Editing a minibinder against MraZ

The starting design is a 69-residue minibinder that lays two helices against its target, the transcriptional regulator MraZ from Leptotrichiaceae.

Target sequence: MFIGEFSCKVDNKGRVMMPIKFREQLGSEEFVITRGLDNCINLFPIERWSEVEARLKELKMTNSKHRAYQRFILSAATKLSLDNQGRLSIPASLMKYSEIEKNAIITGSDDRIEIWSEEKWETYMNEKIGIIEDIADEIDF

Starting design: SNMSLKDVLRMYLDFRAKRKAQREQFEALMERRAAAGDDEDEDDDFDAFYQAQFRIQSEFDEGLARAIS

A model of the two together, with the target as the first chain:
């Protein structure tokens, strides 16, 4: 289970230091990174990636939206591990897709890690907080 | 007593503000070192940055745990 939200710096080689909490959970094992739906990067431990692959195989290949989604995820998928210093080297295509420059947010989402541009994360959360505040007025006693 | 959802949201906003402030302090330090041509202890500075980020996160997590107990 991945939980937390960490600000990280991207170096001039496209590398980010994985937060120590997540480094401990990932260890030296390989994982898969790929596109996330909100212009972010998803990182899956291999065991979880196997479940993602299984779900992708359940899609109907006669459905063009299903094929587009499957291609969207699989074509960017890259198997990696952290380097000796606990850094993740983000492929250029995923840096471009996520629009990460120098500042990233690395956050846990239960069974995966998400990596966002800090600017995009702050915008996303500001919008969601506005919605949550409206809901809180309706559901608090 | 338990905190309202609005109180939890305020804690989260405070957490985000602290995280941003710490990042800006680090950026200012790195700019000063670059202007002085000083790259000594850069790894120690990055370690301190990430430890501070971890502490900020831990304080938020601990505060949230107390609020819902």
């Amino acid at each position: 289970m991945f939980i937390g939200e960490f600000s990280c710096k991207v170096d001039n080689k496209g590398r980010v230091m994985m937060p120590i909490k997540f480094r401990e959970q990932l260890g030296s094992e390989e994982f898969v990174i790929t596109r996330g739906l909100d212009n972010c990067i998803n990182l899956f431990p291999i065991e979880r990636w196997s479940e993602v692959e299984a779900r992708l195989k359940e899609l109907k290949m006669t459905n063009s939206k299903h094929r587009a989604y499957q291609r969207f995820i699989l074509s960017a998928a890259t198997k990696l591990s952290l380097d000796n210093q606990g850094r993740l080297s983000i492929p250029a295509s995923l840096m471009k897709y996520s629009e990460i420059e120098k500042n990233a947010i690395i956050t846990g989402s239960d069974d995966r890690i998400e990596i966002w541009s800090e600017e995009k994360w702050e915008t996303y959360m500001n919008e969601k907080i506005g919605i949550i505040e409206d809901i809180a007025d309706e559901i608090d006693f | 007593s338990n905190m309202s959802l609005k109180d939890v949201l305020r804690m989260y906003l405070d957490f985000r503000a602290k995280r941003k402030a710490q990042r800006e302090q680090f950026e200012a330090l790195m700019e000063r070192r670059a202007a002085a041509g000083d790259d000594e202890d850069e790894d120690d500075d990055f370690d301190a940055f990430y430890q501070a980020q971890f502490r900020i996160q831990s304080e938020f997590d601990e505060g949230l745990a107390r609020a819902i107990s």

Binder helix 1 runs along the target's helical residues from E118 to D137 and reaches the strand bearing E5, S7 and K9. Helix 2 covers that strand and extends to target M17 and I20. All structures and binding outcomes here are computed predictions, and none is measured in an experiment.

Each variant is made from, and compared with, the parent sequence, meaning the best design so far. Edits always name binder residues and carry forward only when the variant ranks better.

1. What follows from L13K, R19L and F49W together? Binder L13 rests on target I129, and F49 on target S7, C8 and K9. R19 lies against target E5, S7 and I105, forming salt bridges with E5 and E122.

Prediction: The variant ranks worse and has no reliable pose. Losing arginine's charge pairing is a plausible cause, though any of the edits could contribute.

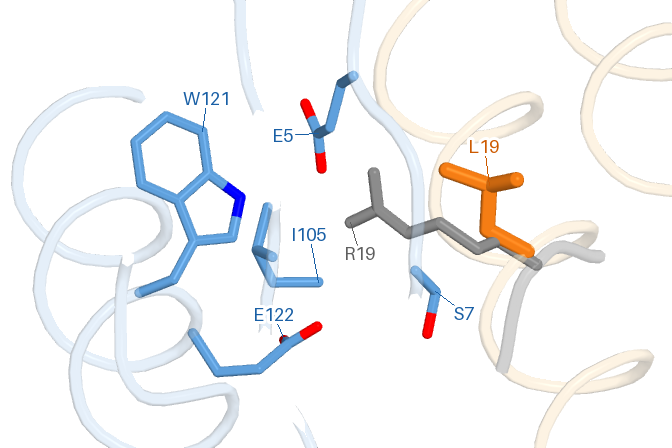
R19L near target E5, S7, I105 and E122, with the old side chain gray, the new one orange and target residues blue. Only one of the repeated predictions is pictured each time, with dashes for its possible hydrogen bonds; the text counts only contacts that most of the models share.

2. How does the design fare with L5I and F15E? In helix 1, binder L5 touches target A136 and F15 leans on target E5.

Prediction: Predicted binding is reduced, and the binder's placement becomes uncertain. The new glutamate may repel target E5, although its effect cannot be separated from that of L5I.

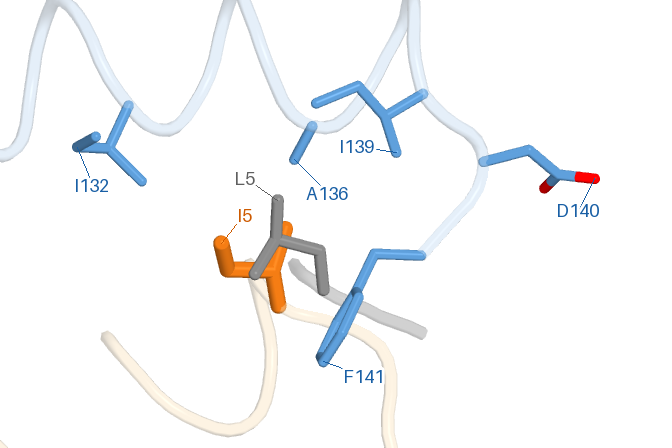
L5I beside target I132, A136, I139 and F141.

3. What does N2G do? Binder N2 sits in the N-terminal loop and has no lasting contact with the target.

Prediction: Predicted binding is essentially unchanged, so the parent sequence stays. Glycine also finds no regular partner, suggesting that this side chain matters little.

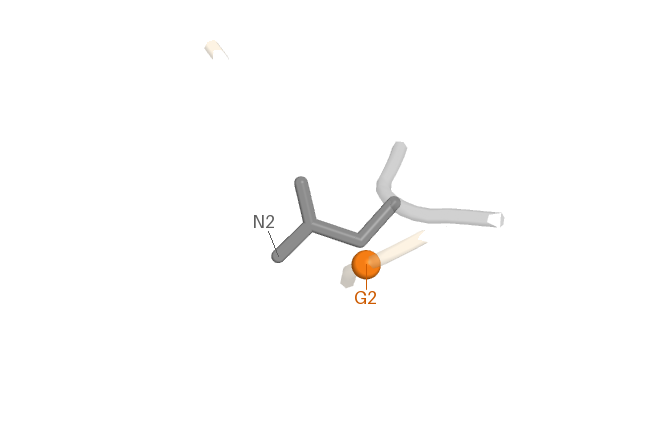
N2G, with the old binder laid onto the new pose and no target residue close enough to draw.

4. What comes of L9N, E27Q and Y50V? Binder L9 touches target E133, while E27 pairs with target K9 and hydrogen-bonds to N103. On helix 2, Y50 covers target C8 and M17 and hydrogen-bonds to the K9 backbone.

Prediction: The combination is predicted to be harmful, and no dependable pose emerges. It removes a hydrophobic side chain, a charge and an aromatic ring, any of which might matter.

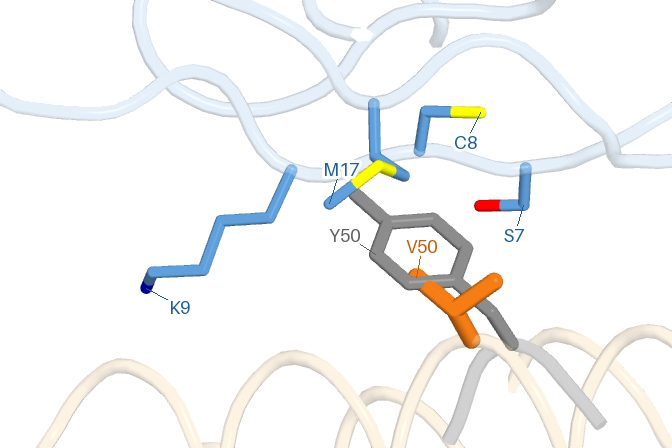
Y50V beside target S7, C8, K9 and M17.

5. How do R16N and R23K, both in helix 1, affect binding? Binder R16 forms a salt bridge with target E122 and hydrogen-bonds to its backbone and to N126. Binder R23 lies against target N103 and E118, pairing with the latter's charge.

Prediction: Predicted affinity decreases, with no clear bound arrangement. Asparagine is neutral and probably too short to replace R16, but R23K may share the blame.

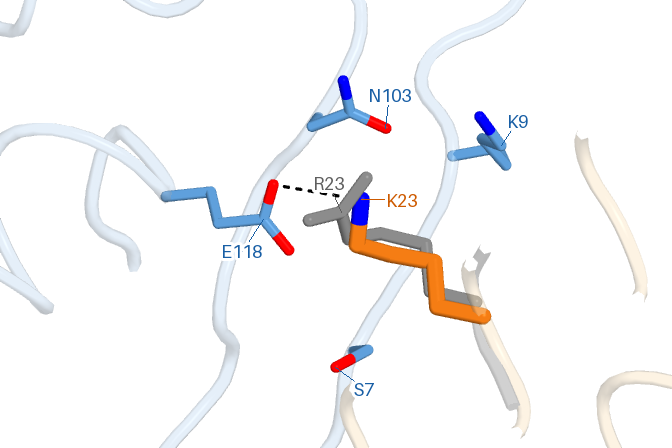
R23K near target S7, K9, N103 and E118.

6. What about R16K alone, which keeps a positive charge where the binder meets target E122 and N126?

Prediction: It ranks worse, and the binder cannot be placed reliably. Charge alone seems insufficient: arginine's flat guanidinium group can donate hydrogen bonds across a wider span than lysine's amine.

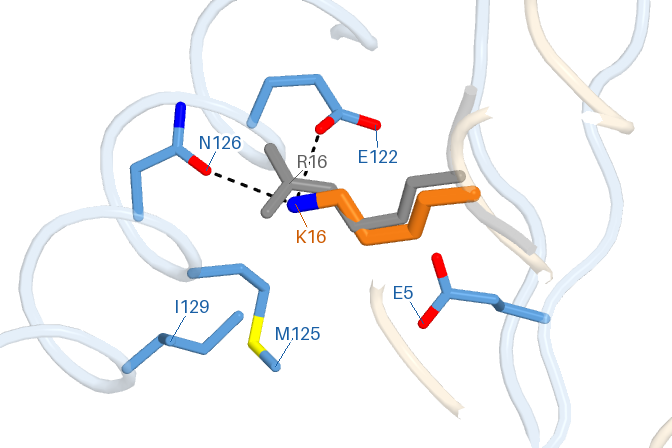
R16K among target E5, E122, M125, N126 and I129.

7. What happens when E27D shortens an acidic side chain in helix 1 by one carbon? Binder E27 has a salt bridge to target K9 and a hydrogen bond to N103.

Prediction: Predicted binding is greatly improved, and E27D enters the parent sequence. D27 keeps the bridge to target K9 but drops the N103 bond, and binder R23 stops packing against target E118. A shorter, less flexible side chain may be easier to hold in place, but the contacts do not explain so large a gain.

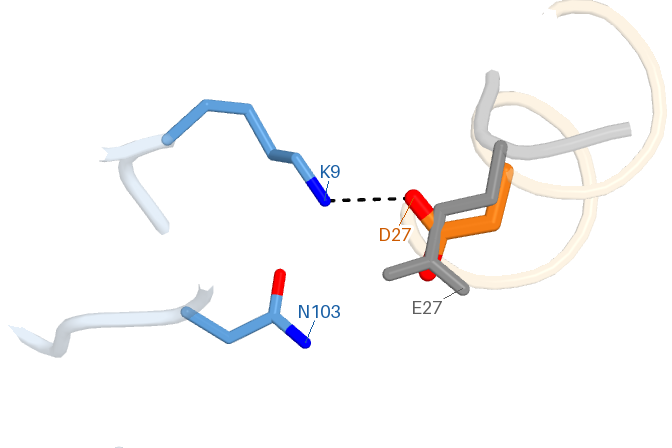
E27D beside target K9 and N103.

8. What is the effect of R19H with D27Y? Binder R19 bridges target E5 and E122 and contacts S7 and I105, while D27 pairs with target K9.

Prediction: The result is a large predicted loss. H19 lies along target E5, F6 and S7, hydrogen-bonding to S7. Y27 turns to target N103 and E118, hydrogen-bonding to E118, and binder F26 and F49 leave target K9. The new contacts apparently cannot replace the salt bridges and packing given up.

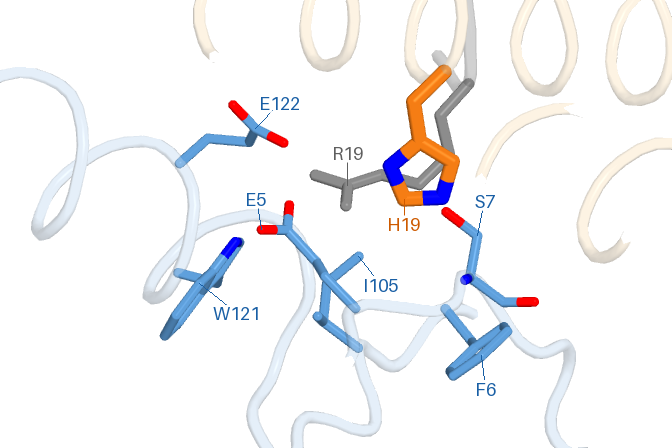
R19H near target E5, F6, S7, I105 and E122.

9. How does F49L perform? In the parent sequence, this helix 2 ring rests on target S7 and K9.

Prediction: Predicted affinity decreases. L49 only grazes target K9, and binder F54 loses target I20, although binder R23 gains contact with target S7. Leucine probably lacks the broad face needed to cover the strand.

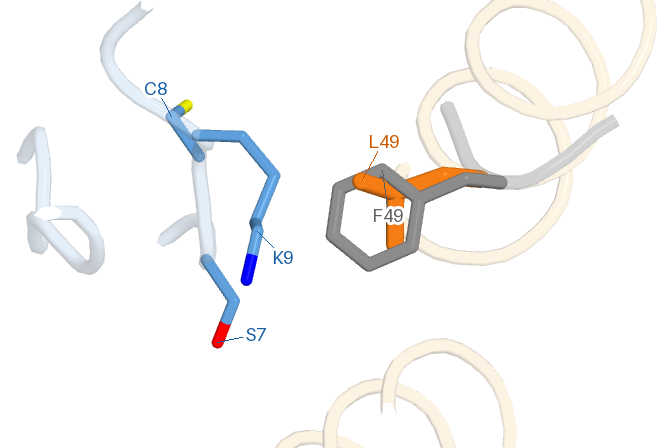
F49L beside target S7, C8 and K9.

10. What do L5E and R16V do together? Binder L5 nestles against target I132 and A136, and R16 holds target E122 and N126.

Prediction: The variant ranks far worse. The new glutamate has no stable partner, and V16 merely brushes target E5. Binder K20 picks up a salt bridge to target E122 while R19 loses its own. Placing a charge by a hydrophobic patch and removing arginine's polar bonds may both be costly.

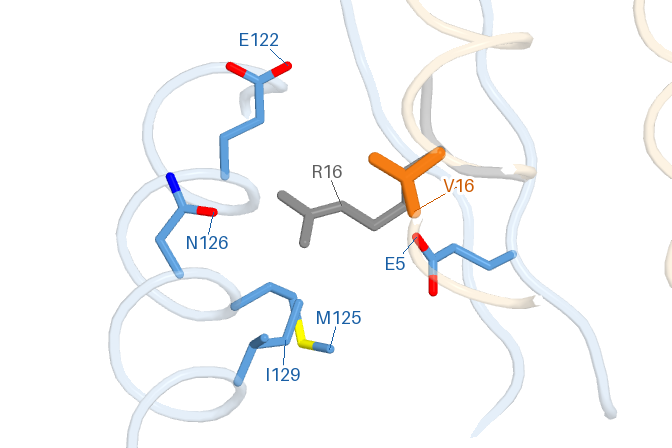
R16V among target E5, E122, M125, N126 and I129.

11. How does the design respond to Q53V and F54Y in helix 2? Binder Q53 touches target S7 and hydrogen-bonds to its backbone, and F54 sits on target I20.

Prediction: Predicted affinity increases, and both edits carry forward. V53 lies against target F6, while Y54 contacts target F6, P19 and I20 and hydrogen-bonds to the I20 backbone. Broader hydrophobic contact and tyrosine's hydroxyl plausibly outweigh the lost S7 bond, though neither edit is tested alone.

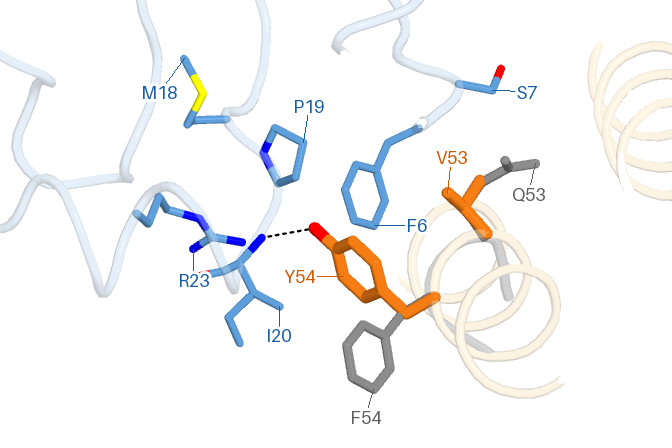
F54Y and Q53V near target F6, S7, P19 and I20.

12. What does R19L do by itself? Binder R19 spans the charges of target E5 and E122 and lies over S7 and I105.

Prediction: Predicted binding is sharply reduced. L19 hardly reaches target S7. Binder R23 gains contacts with target S7 and K9, but V53 and Y54 both lose target F6. This single edit suggests that arginine's reach and charge also help to seat the other helix.

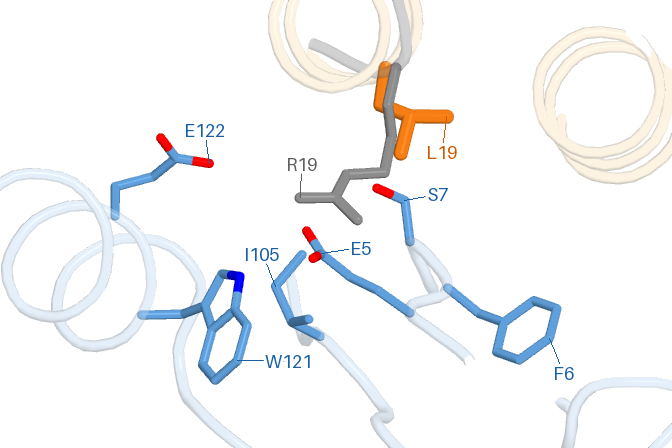
R19L near target E5, S7, I105 and E122.

13. Where do K6Q, F46P and Y54F leave the design? Binder K6 skims target D137, F46 rests on target K9, and Y54 engages target F6, P19 and I20.

Prediction: They bring a predicted loss. Q6 still only skims D137, P46 has no persistent contact, and F54 keeps just the packing against I20. Binder F49 gains target C8. The missing hydroxyl may be responsible, as may proline's tendency to disrupt a helix.

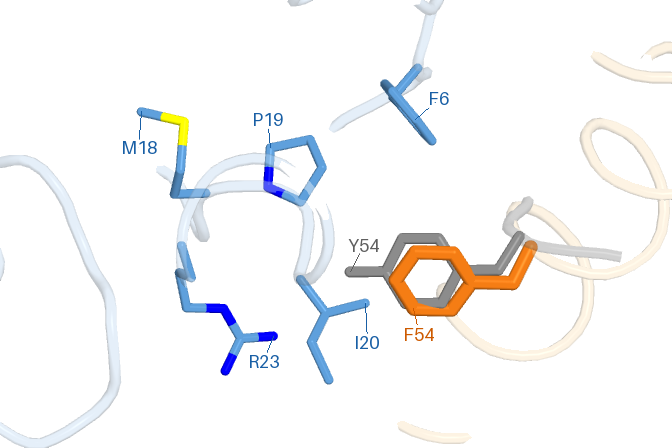
Y54F beside target F6, M18, P19 and I20.

14. What results from N2G, M3A and K6R? Binder loop residues N2 and M3 have no regular target partners, and K6 in helix 1 barely reaches target D137.

Prediction: The set is predicted to be helpful and joins the parent sequence. G2 brushes target F141, A3 forms a backbone-to-backbone hydrogen bond with it, and R6 rests on target A136 and forms a salt bridge with D137. These contacts may secure the binder's N-terminal end. N2G alone is neutral in variant 3, which points toward the other edits without separating them.

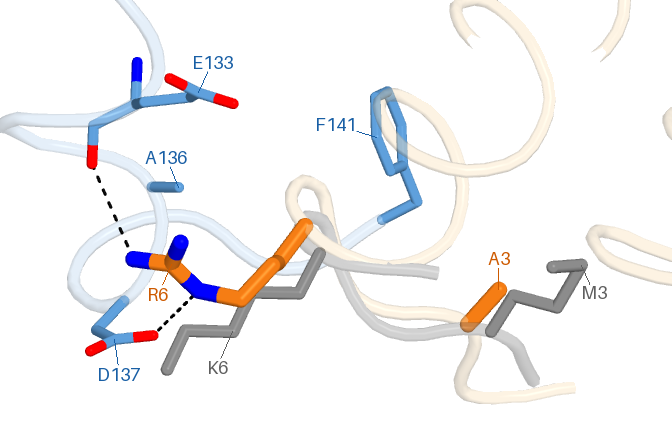
K6R and M3A near target E133, A136, D137 and F141.

15. How do F46L and S69A compare with the parent sequence? Binder F46 lies against target K9, while S69, at the C-terminus, has no consistent contact.

Prediction: The pair is predicted to be harmless but brings no clear gain and is not kept. L46 still meets target K9 and A69 remains free, so position 46 seems not to need a ring.

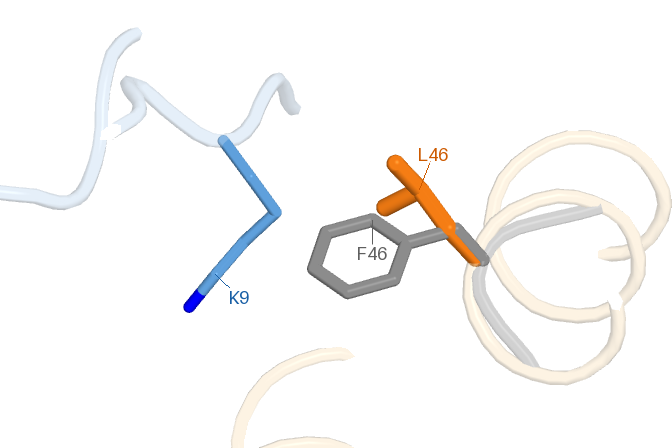
F46L beside target K9.

16. What follows from L5F, Y12D and R23A? Binder L5 now sits among target I132, A136, I139 and F141, with a backbone hydrogen bond to I139. Y12 hydrogen-bonds to target E5 and covers M125 and I129. Binder R23 touches target N103 and pairs with E118.

Prediction: Predicted affinity decreases steeply, leaving no trustworthy pose. Crowding at position 5, an acid facing target E5 and the lost salt bridge are all possible causes.

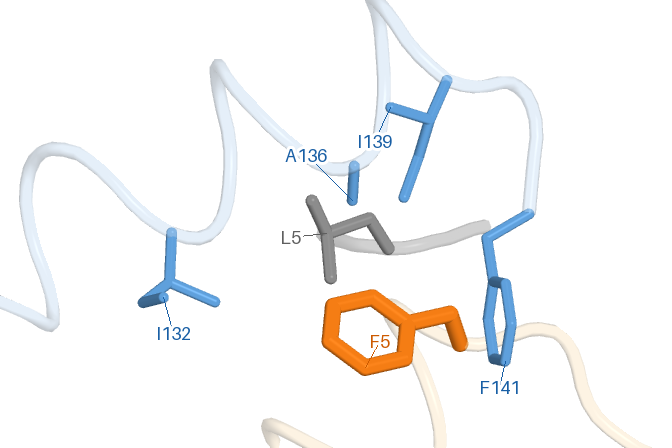
L5F among target I132, A136, I139 and F141.

17. What happens with the smaller polar side chains of R16N and R19S? Both binder arginines pair with target E122. R16 also bonds to target N126, and R19 to target E5.

Prediction: The variant ranks worse. N16 makes only glancing contact with target E5, as does S19 with target S7, and binder L13 leaves target I129. Binder K20 forms a salt bridge with E122, but apparently cannot make up for the arginines.

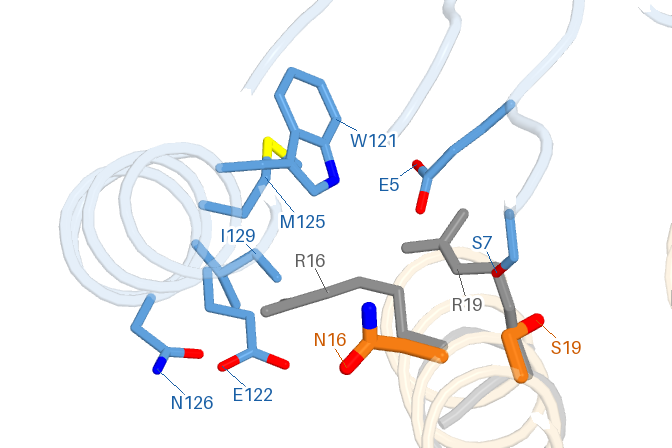
R19S and R16N near target E5, S7, E122 and N126.

18. How do R6T, Y12R and F15H fare in helix 1? Binder R6 contacts target A136 and D137. Y12 and F15 both meet target E5, and Y12 also lies on target M125 and I129.

Prediction: Predicted binding is greatly reduced, and the pose is unresolved. Arginine could in principle pair with E5, but may be a poor substitute for a ring against M125 and I129. The other edits could also contribute.

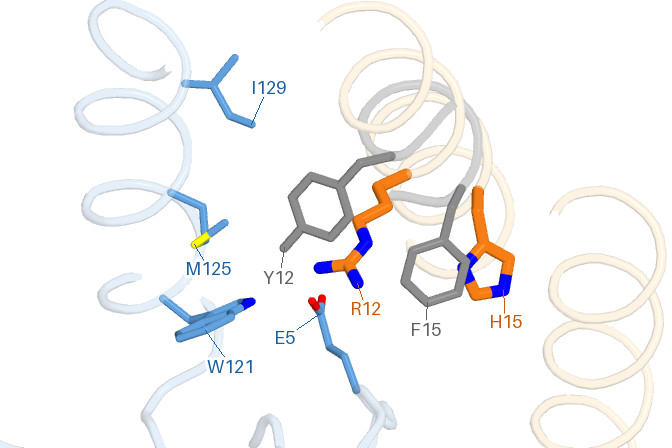
Y12R and F15H near target E5, W121, M125 and I129.

19. What is the effect of R23F with Y54L? Binder R23 meets target N103 and E118, while Y54 covers target F6, P19 and I20 and bonds to the I20 backbone.

Prediction: The pair is predicted to be very harmful. F23 settles against target S7, K9 and N103 without the E118 salt bridge, and L54 holds no lasting contact. Helix 1 contacts also shift, with binder R16 losing its bond to the target E122 backbone. Losses on both helices probably outweigh the new packing.

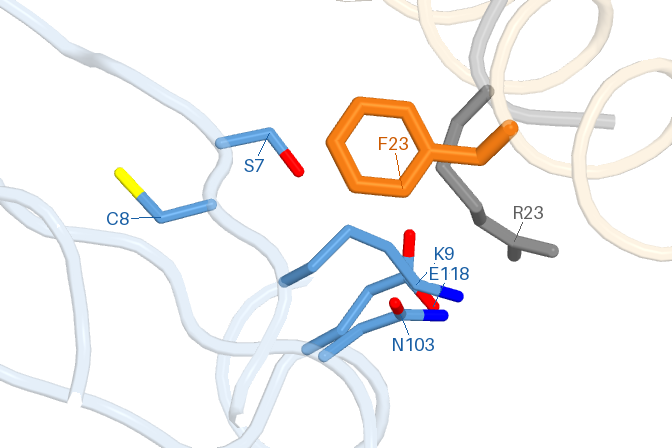
R23F near target S7, K9, N103 and E118.

The best design overall is variant 14, which carries N2G, M3A, K6R, E27D, Q53V and F54Y. It ranks far better than the starting design, and its interface is predicted with confidence.

Final design: SGASLRDVLRMYLDFRAKRKAQREQFDALMERRAAAGDDEDEDDDFDAFYQAVYRIQSEFDEGLARAIS

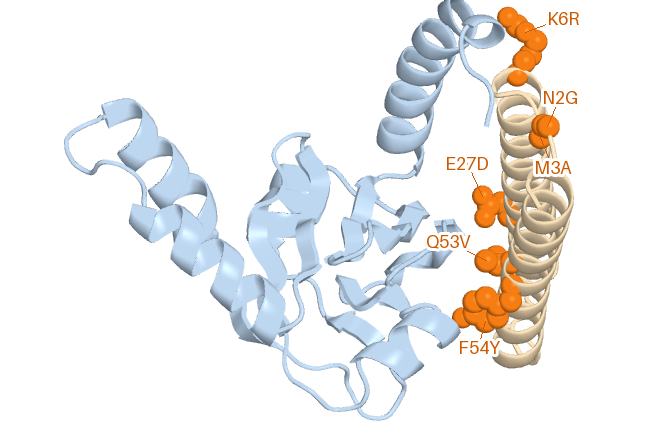
The final complex, with the target pale blue, the binder pale orange and side chains that differ from the start as orange spheres.

Against this target, the predictions favor arginines along helix 1, facing the acidic surface. The clearest cases are binder R16, at target E122 and N126, and binder R19, between target E5 and E122. Binder R6 and R23 pair with target D137 and E118, though they are tested only in combined edits. At binder position 27, opposite target K9, aspartate is strongly preferred to glutamate.

Around these charges, the predictions favor aromatic and hydrophobic cover: binder F49 over target S7 and K9, and binder V53 with Y54 on the patch formed by target F6, P19 and I20. With less direct support, they also favor keeping binder Y12 against target E5, M125 and I129, Y50 against target C8 and M17, and L5 among the target's C-terminal hydrophobic residues, near the backbone bond from binder A3 to target F141.

Binder positions 2, 46 and 69 tolerate the mild substitutions tried. The predictions argue against replacing the central arginines, even with lysine at 16, and against shrinking the ring at 49. More tentatively, they disfavor removing the rings at 12, 50 and 54, putting proline at 46, and placing acids beside target E5 or its C-terminal hydrophobic patch.